Design review of a minibinder against a Heimdallarchaeota OB domain protein

The binder covered a surface running from a loop near the target's N-terminus, across strands bearing basic and aromatic side chains, to a C-terminal helix with hydrophobic patches among charged residues. The target was an OB domain-containing protein from unclassified Candidatus Heimdallarchaeota. Helix 1 of the 71-residue binder lay across the loop and strands, while helices 2 and 5 met the target helix.

Target sequence: MSELDSDKTYKAKPFVDVNIAEIQKAGKYRIVGKIAEITDTAIVIDDGFEQITIILPENLSIDLKEGLQIRALGYVEMHPEKQMRGSFIQNFNNVDLEVYREINELEQSLRRANT

Starting binder: HIEFTEEQVDAIDIAIAKFELGNPEYIKLMKKNAGKIDIDLLKKAAEMTPEQLQKLPPDELFILYIYVLSQ

Here is the predicted structure of the unmutated complex.
């Protein structure tokens, strides 16, 4: 199928690991932070430098509490404020940091340079 | 080359994210399947719903994930 061919090849991509501050445009992102605030429909997470509001998905698999470290996969819009629509939220408190670093290095080695 | 929809890519990505969490086999499966290309699997997966994709065995999910990462 060639309908998706354009001057810029448009391909569906996995969620991209970023720090919150690095999000400069709308897109699909994977972020890690600690829960600072909770409402019925959203949470605010803090990665130590910036905060972002995440609109919760309907099917949460975890119990939310302030201070819980989570990883969120979701779609970010920049206007009127930088905000994520969460697709999947997972508890990240028990993650071995050395294993996570190794995973990230392996994933980076597999990505193509399409920036 | 085989193209996946945004919904299919998200389903694969989320399935891998669920598996990754606290699983010591994650790195082993990534290394085992690195560089593998399975055209028959890719063609089959391109016809699957997001729900069907998330039920695939780990080895198949990792082949798909590595393919999508490398695109």
């Amino acid at each position: 199928m060639s309908e998706l061919d354009s001057d810029k090849t448009y391909k569906a991509k996995p969620f991209v690991d970023v720090n919150i501050a690095e999000i400069q445009k709308a897109g699909k992102y994977r972020i890690v932070g600690k829960i600072a605030e909770i409402t019925d429909t959203a949470i605010v997470i803090d990665d130590g430098f910036e905060q972002i509001t995440i609109i919760l998905p309907e099917n949460l698999s975890i119990d939310l509490k302030e201070g819980l470290q989570i990883r969120a996969l979701g779609y970010v819009e920049m206007h009127p404020e930088k905000q994520m629509r969460g697709s999947f939220i997972q508890n990240f408190n028990n993650v071995d940091l050395e294993v996570y670093r190794e995973i990230n290095e392996l994933e980076q080695s597999l990505r193509r340079a399409n920036t | 080359h085989i193209e996946f929809t945004e919904e299919q890519v998200d389903a694969i990505d989320i399935a891998i994210a669920k598996f990754e969490l606290g699983n010591p086999e994650y790195i082993k499966l990534m290394k085992k399947n690195a560089g593998k290309i399975d055209i028959d699997l890719l063609k089959k997966a391109a016809e699957m719903t997001p729900e069907q994709l998330q039920k695939l065995p780990p080895d198949e999910l990792f082949i798909l994930y590595i393919y999508v990462l490398s695109q």

Every complex was modeled, and every binding outcome was a prediction from those models rather than a measurement. Each mutant was made from the parent, the best design at that point, and its mutations were carried forward only if it became the new parent. All mutations were in the binder.

1. A17->S + S70->K had higher predicted affinity than the starting design. In helix 1, S17 kept alanine's backbone hydrogen bond to target Q90 but gave up its contact with target F88. In helix 5, K70 only grazed the target, as serine had. These contacts did not explain the gain, and neither mutation could be credited alone. This mutant became the parent.

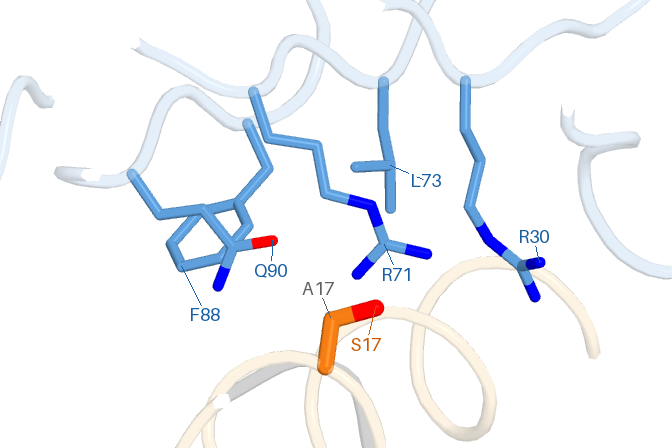
A17->S beside target R30, F88 and Q90, with the old side chain gray, the new one orange and target residues blue. In every panel, a dashed line is a polar contact in that particular model; some don't hold up in repeat predictions, and the text doesn't count them.

2. With M30->K + I66->L, the binder was predicted to hold the target far less firmly. M30 in helix 2 had rested against target L106 and L110, whereas lysine only brushed target E107. Position 66 lost its faint touch on target L110, and binder Y26 lost its hydrogen bond to target E107. A charged side chain was probably a poor match for the leucine patch.

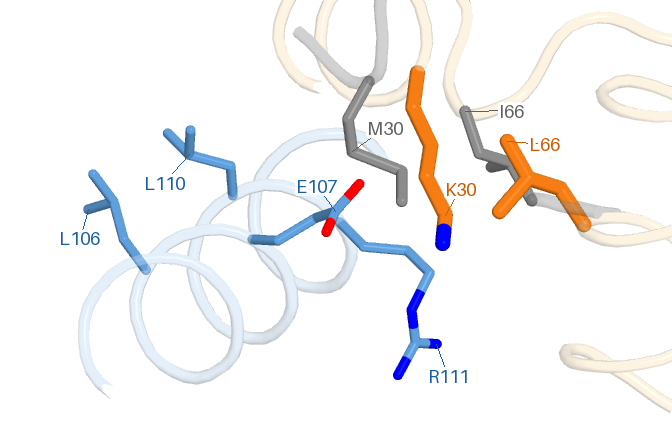
M30->K + I66->L with target L106, E107 and L110.

3. If tested, D13->Q + M30->V was expected to come out ahead of the parent. In helix 1, Q13 gave up aspartate's salt bridge to target R30, kept its contacts with target P14 and F15, including the hydrogen bond to the F15 backbone, and reached target L73. Binder S17 now hydrogen-bonded to target R30. V30 only skimmed target L110, but binder I27 picked up target L106. Glutamine's reach may have helped, with neighbors covering the lost contacts, although the mutations were not separated. This mutant became the parent.

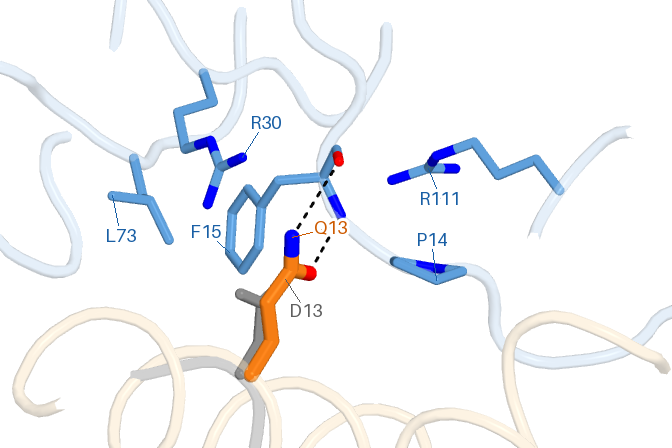
D13->Q with target P14, F15, R30 and L73.

4. In the new parent, P24->K + K43->E was computed to be unfavorable to binding. Lysine lay against target V99 as proline had, and position 43 in helix 3 made no lasting target contact in either form. Binder L21 lost contact with target Y100, so removing the proline may have unsettled the start of helix 2 and the preceding loop.

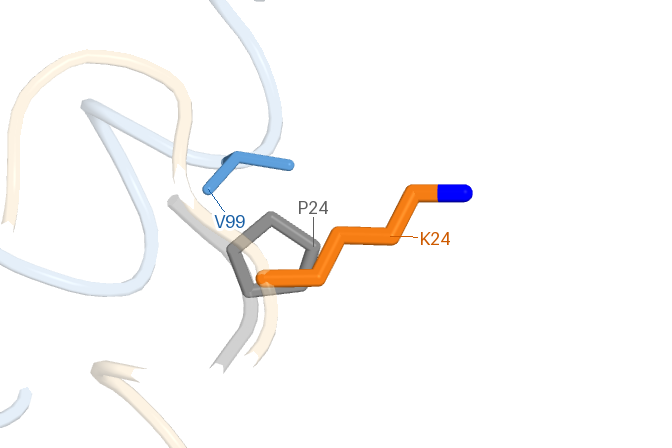
P24->K with target V99.

5. With Q13->D + L21->I, the modeled complex seemed much more loosely bound. D13 recovered the salt bridge to target R30 but let go of target L73, while binder E20 lost its bridges to target R30 and R71. In the loop, I21 retained target F92, V95 and Y100 but lost Q90. Aspartate may have competed with E20 for arginine, or the beta-branched isoleucine may have shifted the loop.

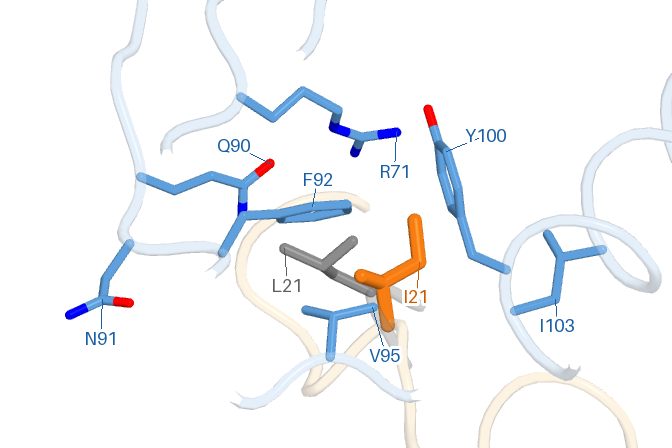
L21->I with target Q90, F92, V95 and Y100.

6. G22->V + P24->M was expected to weaken binding greatly. M24 extended proline's contact with target V99 to V95, Y100 and I103, but binder L21 lost target V95 and Y100. V22 lacked even glycine's light contacts. Methionine appeared to crowd out the leucine, and the loop may also have needed glycine's backbone freedom.

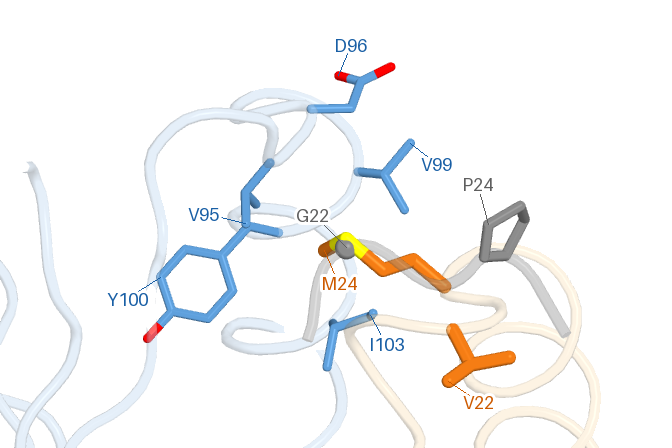
G22->V + P24->M with target V95, V99, Y100 and I103.

7. L21->P + G35->D had lower predicted affinity than the parent. Leucine had nestled among target Q90, F92, V95 and Y100, and proline reached only F92. Loop position 35 had no stable contact before or after, which made the poorly filled hydrophobic patch the likelier cause.

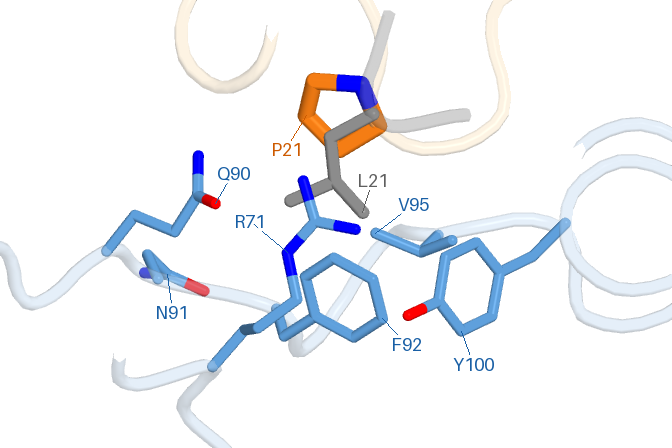
L21->P with target Q90, F92, V95 and Y100.

8. With K18->P + P24->K, the binder's predicted hold was far weaker. P18 lost lysine's contact with target F88, binder S17 lost its hydrogen bonds to target R30 and Q90, and K24 merely grazed target V99. Since mutant 4 also carried P24->K and suffered less, proline probably added to the damage by distorting helix 1, where it could not donate a backbone hydrogen bond.

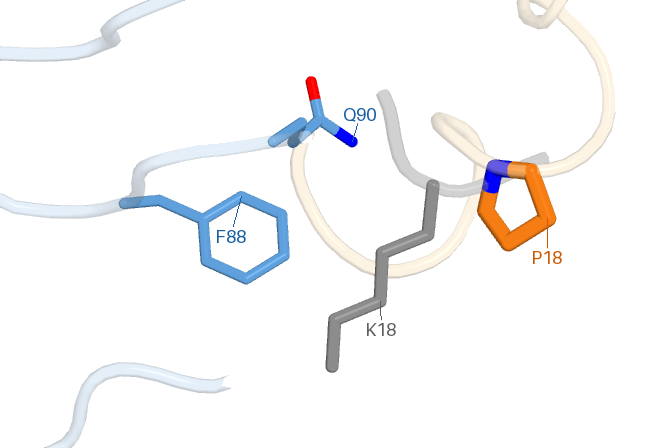
K18->P with target F88 and Q90.

9. In a test, D10->A + E20->S would be expected to fall far behind the parent. A10 still touched target F15 but lost the salt bridge to target K28 and the hydrogen bond to target Y75. S20 could not replace glutamate's bridges to target R30 and R71. Removing these helix 1 acids presumably left the basic strands without charge partners.

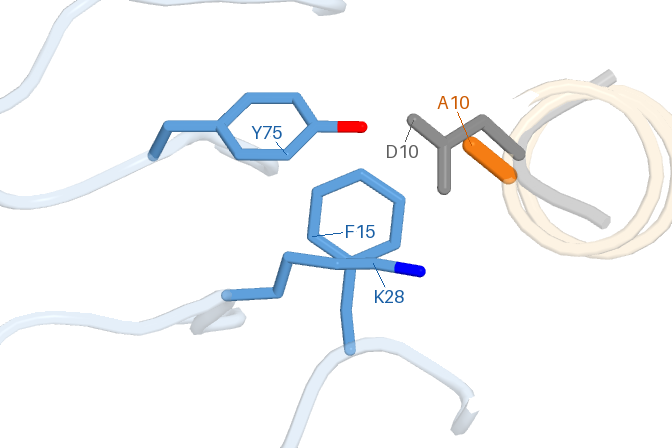
D10->A with target F15, K28 and Y75.

10. S17->A + E20->D appeared unfavorable to binding in the models. Alanine regained target F88 but lost serine's hydrogen bond to target R30. D20 preserved the bridges to target R30 and R71, yet sat close to the like charge of target E107. Either the missing bond or that repulsion could have accounted for the decline.

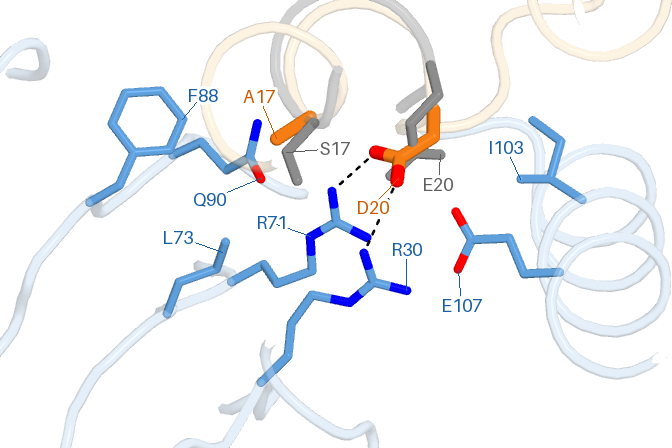
S17->A + E20->D with target R30, R71, F88 and E107.

11. With D10->S + L21->M, the complex was predicted to be much more loosely bound. S10 hydrogen-bonded to target K28 and Y75 but could not form aspartate's salt bridge, and M21 kept leucine's contacts except target Y100. Together with mutant 9, this suggested that position 10 needed its charge, although neither mutant changed it alone.

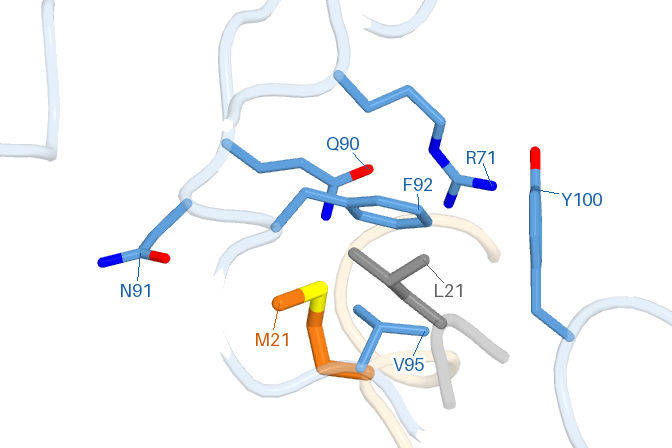
L21->M with target Q90, F92, V95 and Y100.

12. F4->W + V68->A was expected to weaken binding. In the binder's N-terminal loop, tryptophan brushed target A12 just as phenylalanine had, and A68 in helix 5 still met target P14. The contacts offered no clear explanation.

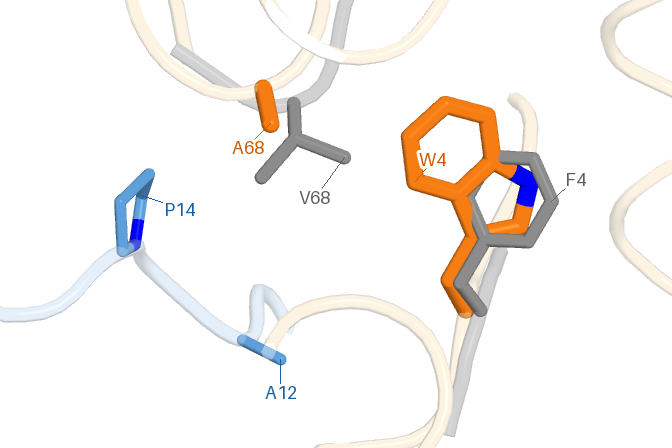
F4->W + V68->A with target A12 and P14.

13. Y26->N + Y65->H had far lower predicted affinity than the parent. Y26 in helix 2 had lain against target I103 and E107, hydrogen-bonding to the latter, whereas asparagine kept only I103. H65 bonded to target E107, which Y65 had only grazed, but binder E20 lost its bridge to target R71. The new bond seemed a poor substitute for the ring at position 26.

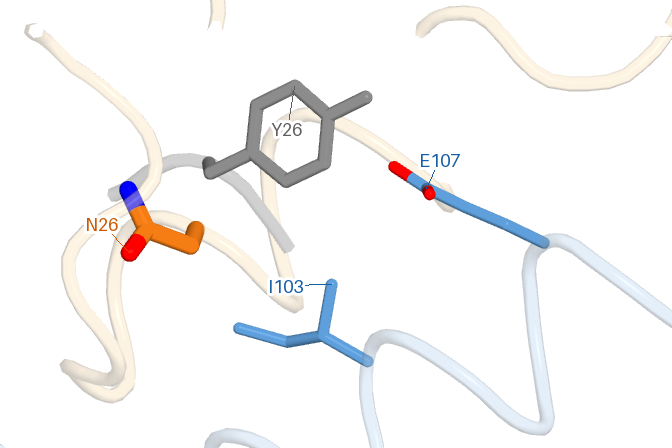
Y26->N with target I103 and E107.

14. With E6->D + Y65->T, the modeled binder held the target much less firmly. D6 in helix 1 kept the contact with target A12 and the bridge to target K28, and added a hydrogen bond to target Y10. T65 lost tyrosine's glancing contacts with target P14, E107 and R111, and binder Q13 lost target L73. These modest changes did not readily explain so large a drop.

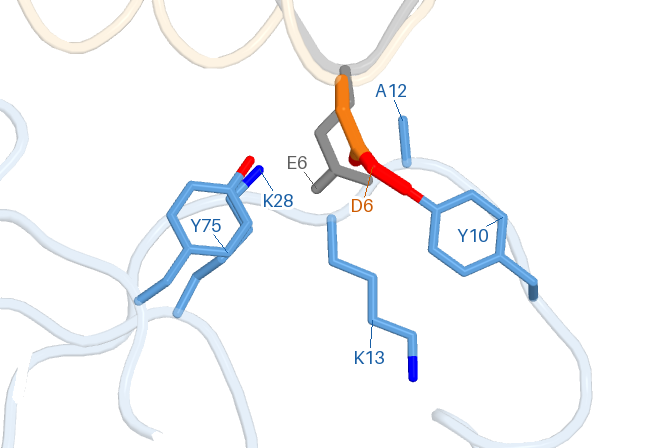
E6->D with target Y10, A12 and K28.

15. If tested, P24->W + Y26->L was expected to trail the parent. W24 left target V99 for F92, V95, Y100 and I103, while binder L21 lost target V95 and Y100. L26 kept none of tyrosine's contacts. As in mutant 6, a bulky residue at position 24 seemed to compete for surface that L21 already covered.

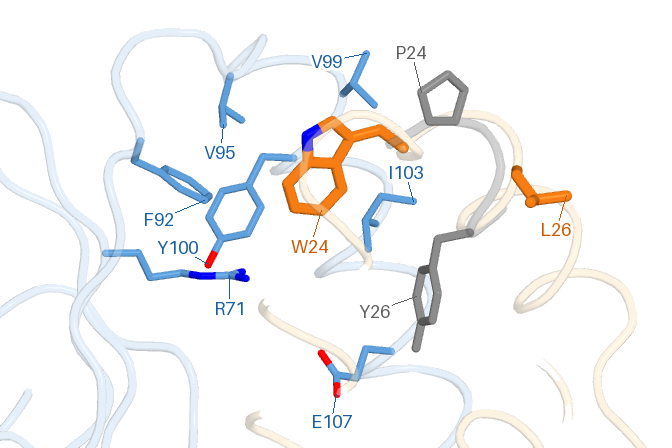
P24->W + Y26->L with target F92, V95, Y100, I103 and E107.

16. I27->V + I66->A seemed inconsequential for predicted binding. V27 in helix 2 met target E102, I103 and L106 as isoleucine had, while A66 no longer reached target L110. That helix 5 contact appeared dispensable in this setting. The parent was retained.

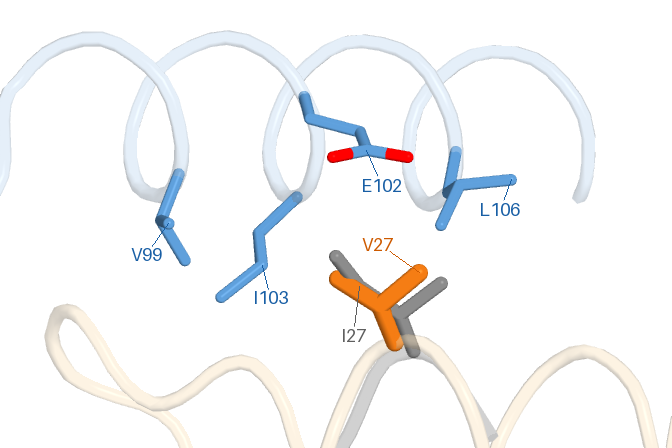
I27->V with target E102, I103 and L106.

17. With Q13->I + I14->V, the complex was computed to be far more loosely bound. In the parent, Q13 had engaged target P14, F15 and L73, and I14 had leaned on target F88. The mutant could not be placed reliably, so its contacts were unknown. Isoleucine's side chain cannot hydrogen-bond to the target backbone, which was one possible cause.

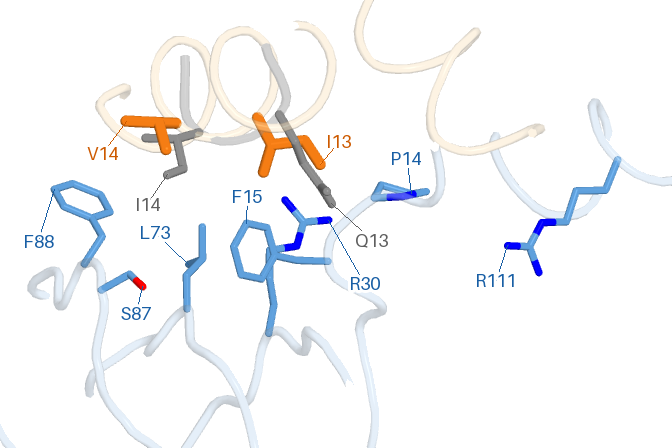
Q13->I + I14->V with target P14, F15, L73 and F88.

18. E20->D + L21->N was expected to weaken binding. D20 again kept its bridges to target R30 and R71 while approaching target E107. Of leucine's partners, the polar N21 retained only target F92. Charge repulsion and lost hydrophobic contact were both plausible causes, echoing mutants 10 and 7.

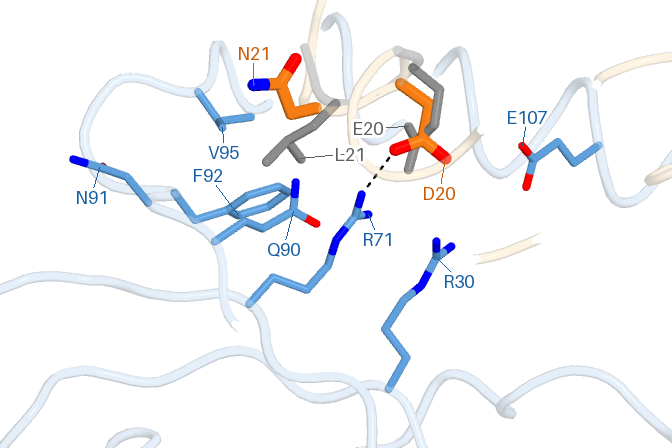
E20->D + L21->N with target R30, R71, F92 and E107.

The best design was mutant 3, which carried D13->Q + A17->S + M30->V + S70->K relative to the start. It was predicted to bind far better than the starting design, and its interface was modeled with confidence.

Final binder: HIEFTEEQVDAIQIAISKFELGNPEYIKLVKKNAGKIDIDLLKKAAEMTPEQLQKLPPDELFILYIYVLKQ

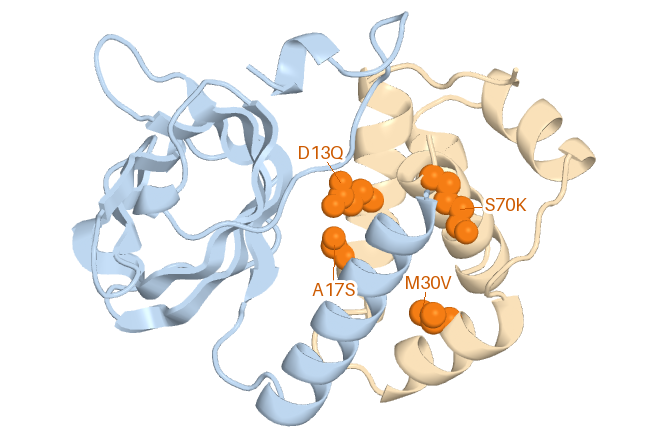
The whole final complex, with the target pale blue, the binder pale orange and side chains that differ from the start as orange spheres.

Because mutations came in pairs, the preferences at single positions remained inferences. Along binder helix 1, the predictions favored acids facing the basic strands: E6 and D10 at target K28, and E20 at target R30 and R71. Between them they favored Q13, which bonded to the backbone of target F15 and reached L73, and a small polar S17, with I14 and K18 against target F88.

Beyond that helix, they favored leucine at binder position 21 for the patch around target F92, V95 and Y100, followed by compact G22 and P24. The target helix was best matched by tyrosine at binder position 26, isoleucine or valine at 27, and a nonpolar residue at 30. In helix 5, Y65 and V68 seemed worth keeping, while I66 appeared to matter less. The predictions argued against neutralizing the helix 1 acids, shortening E20, placing proline at 18 or lysine at 30, replacing L21 even with a similar hydrophobic residue, and adding bulk at 24 that crowded it.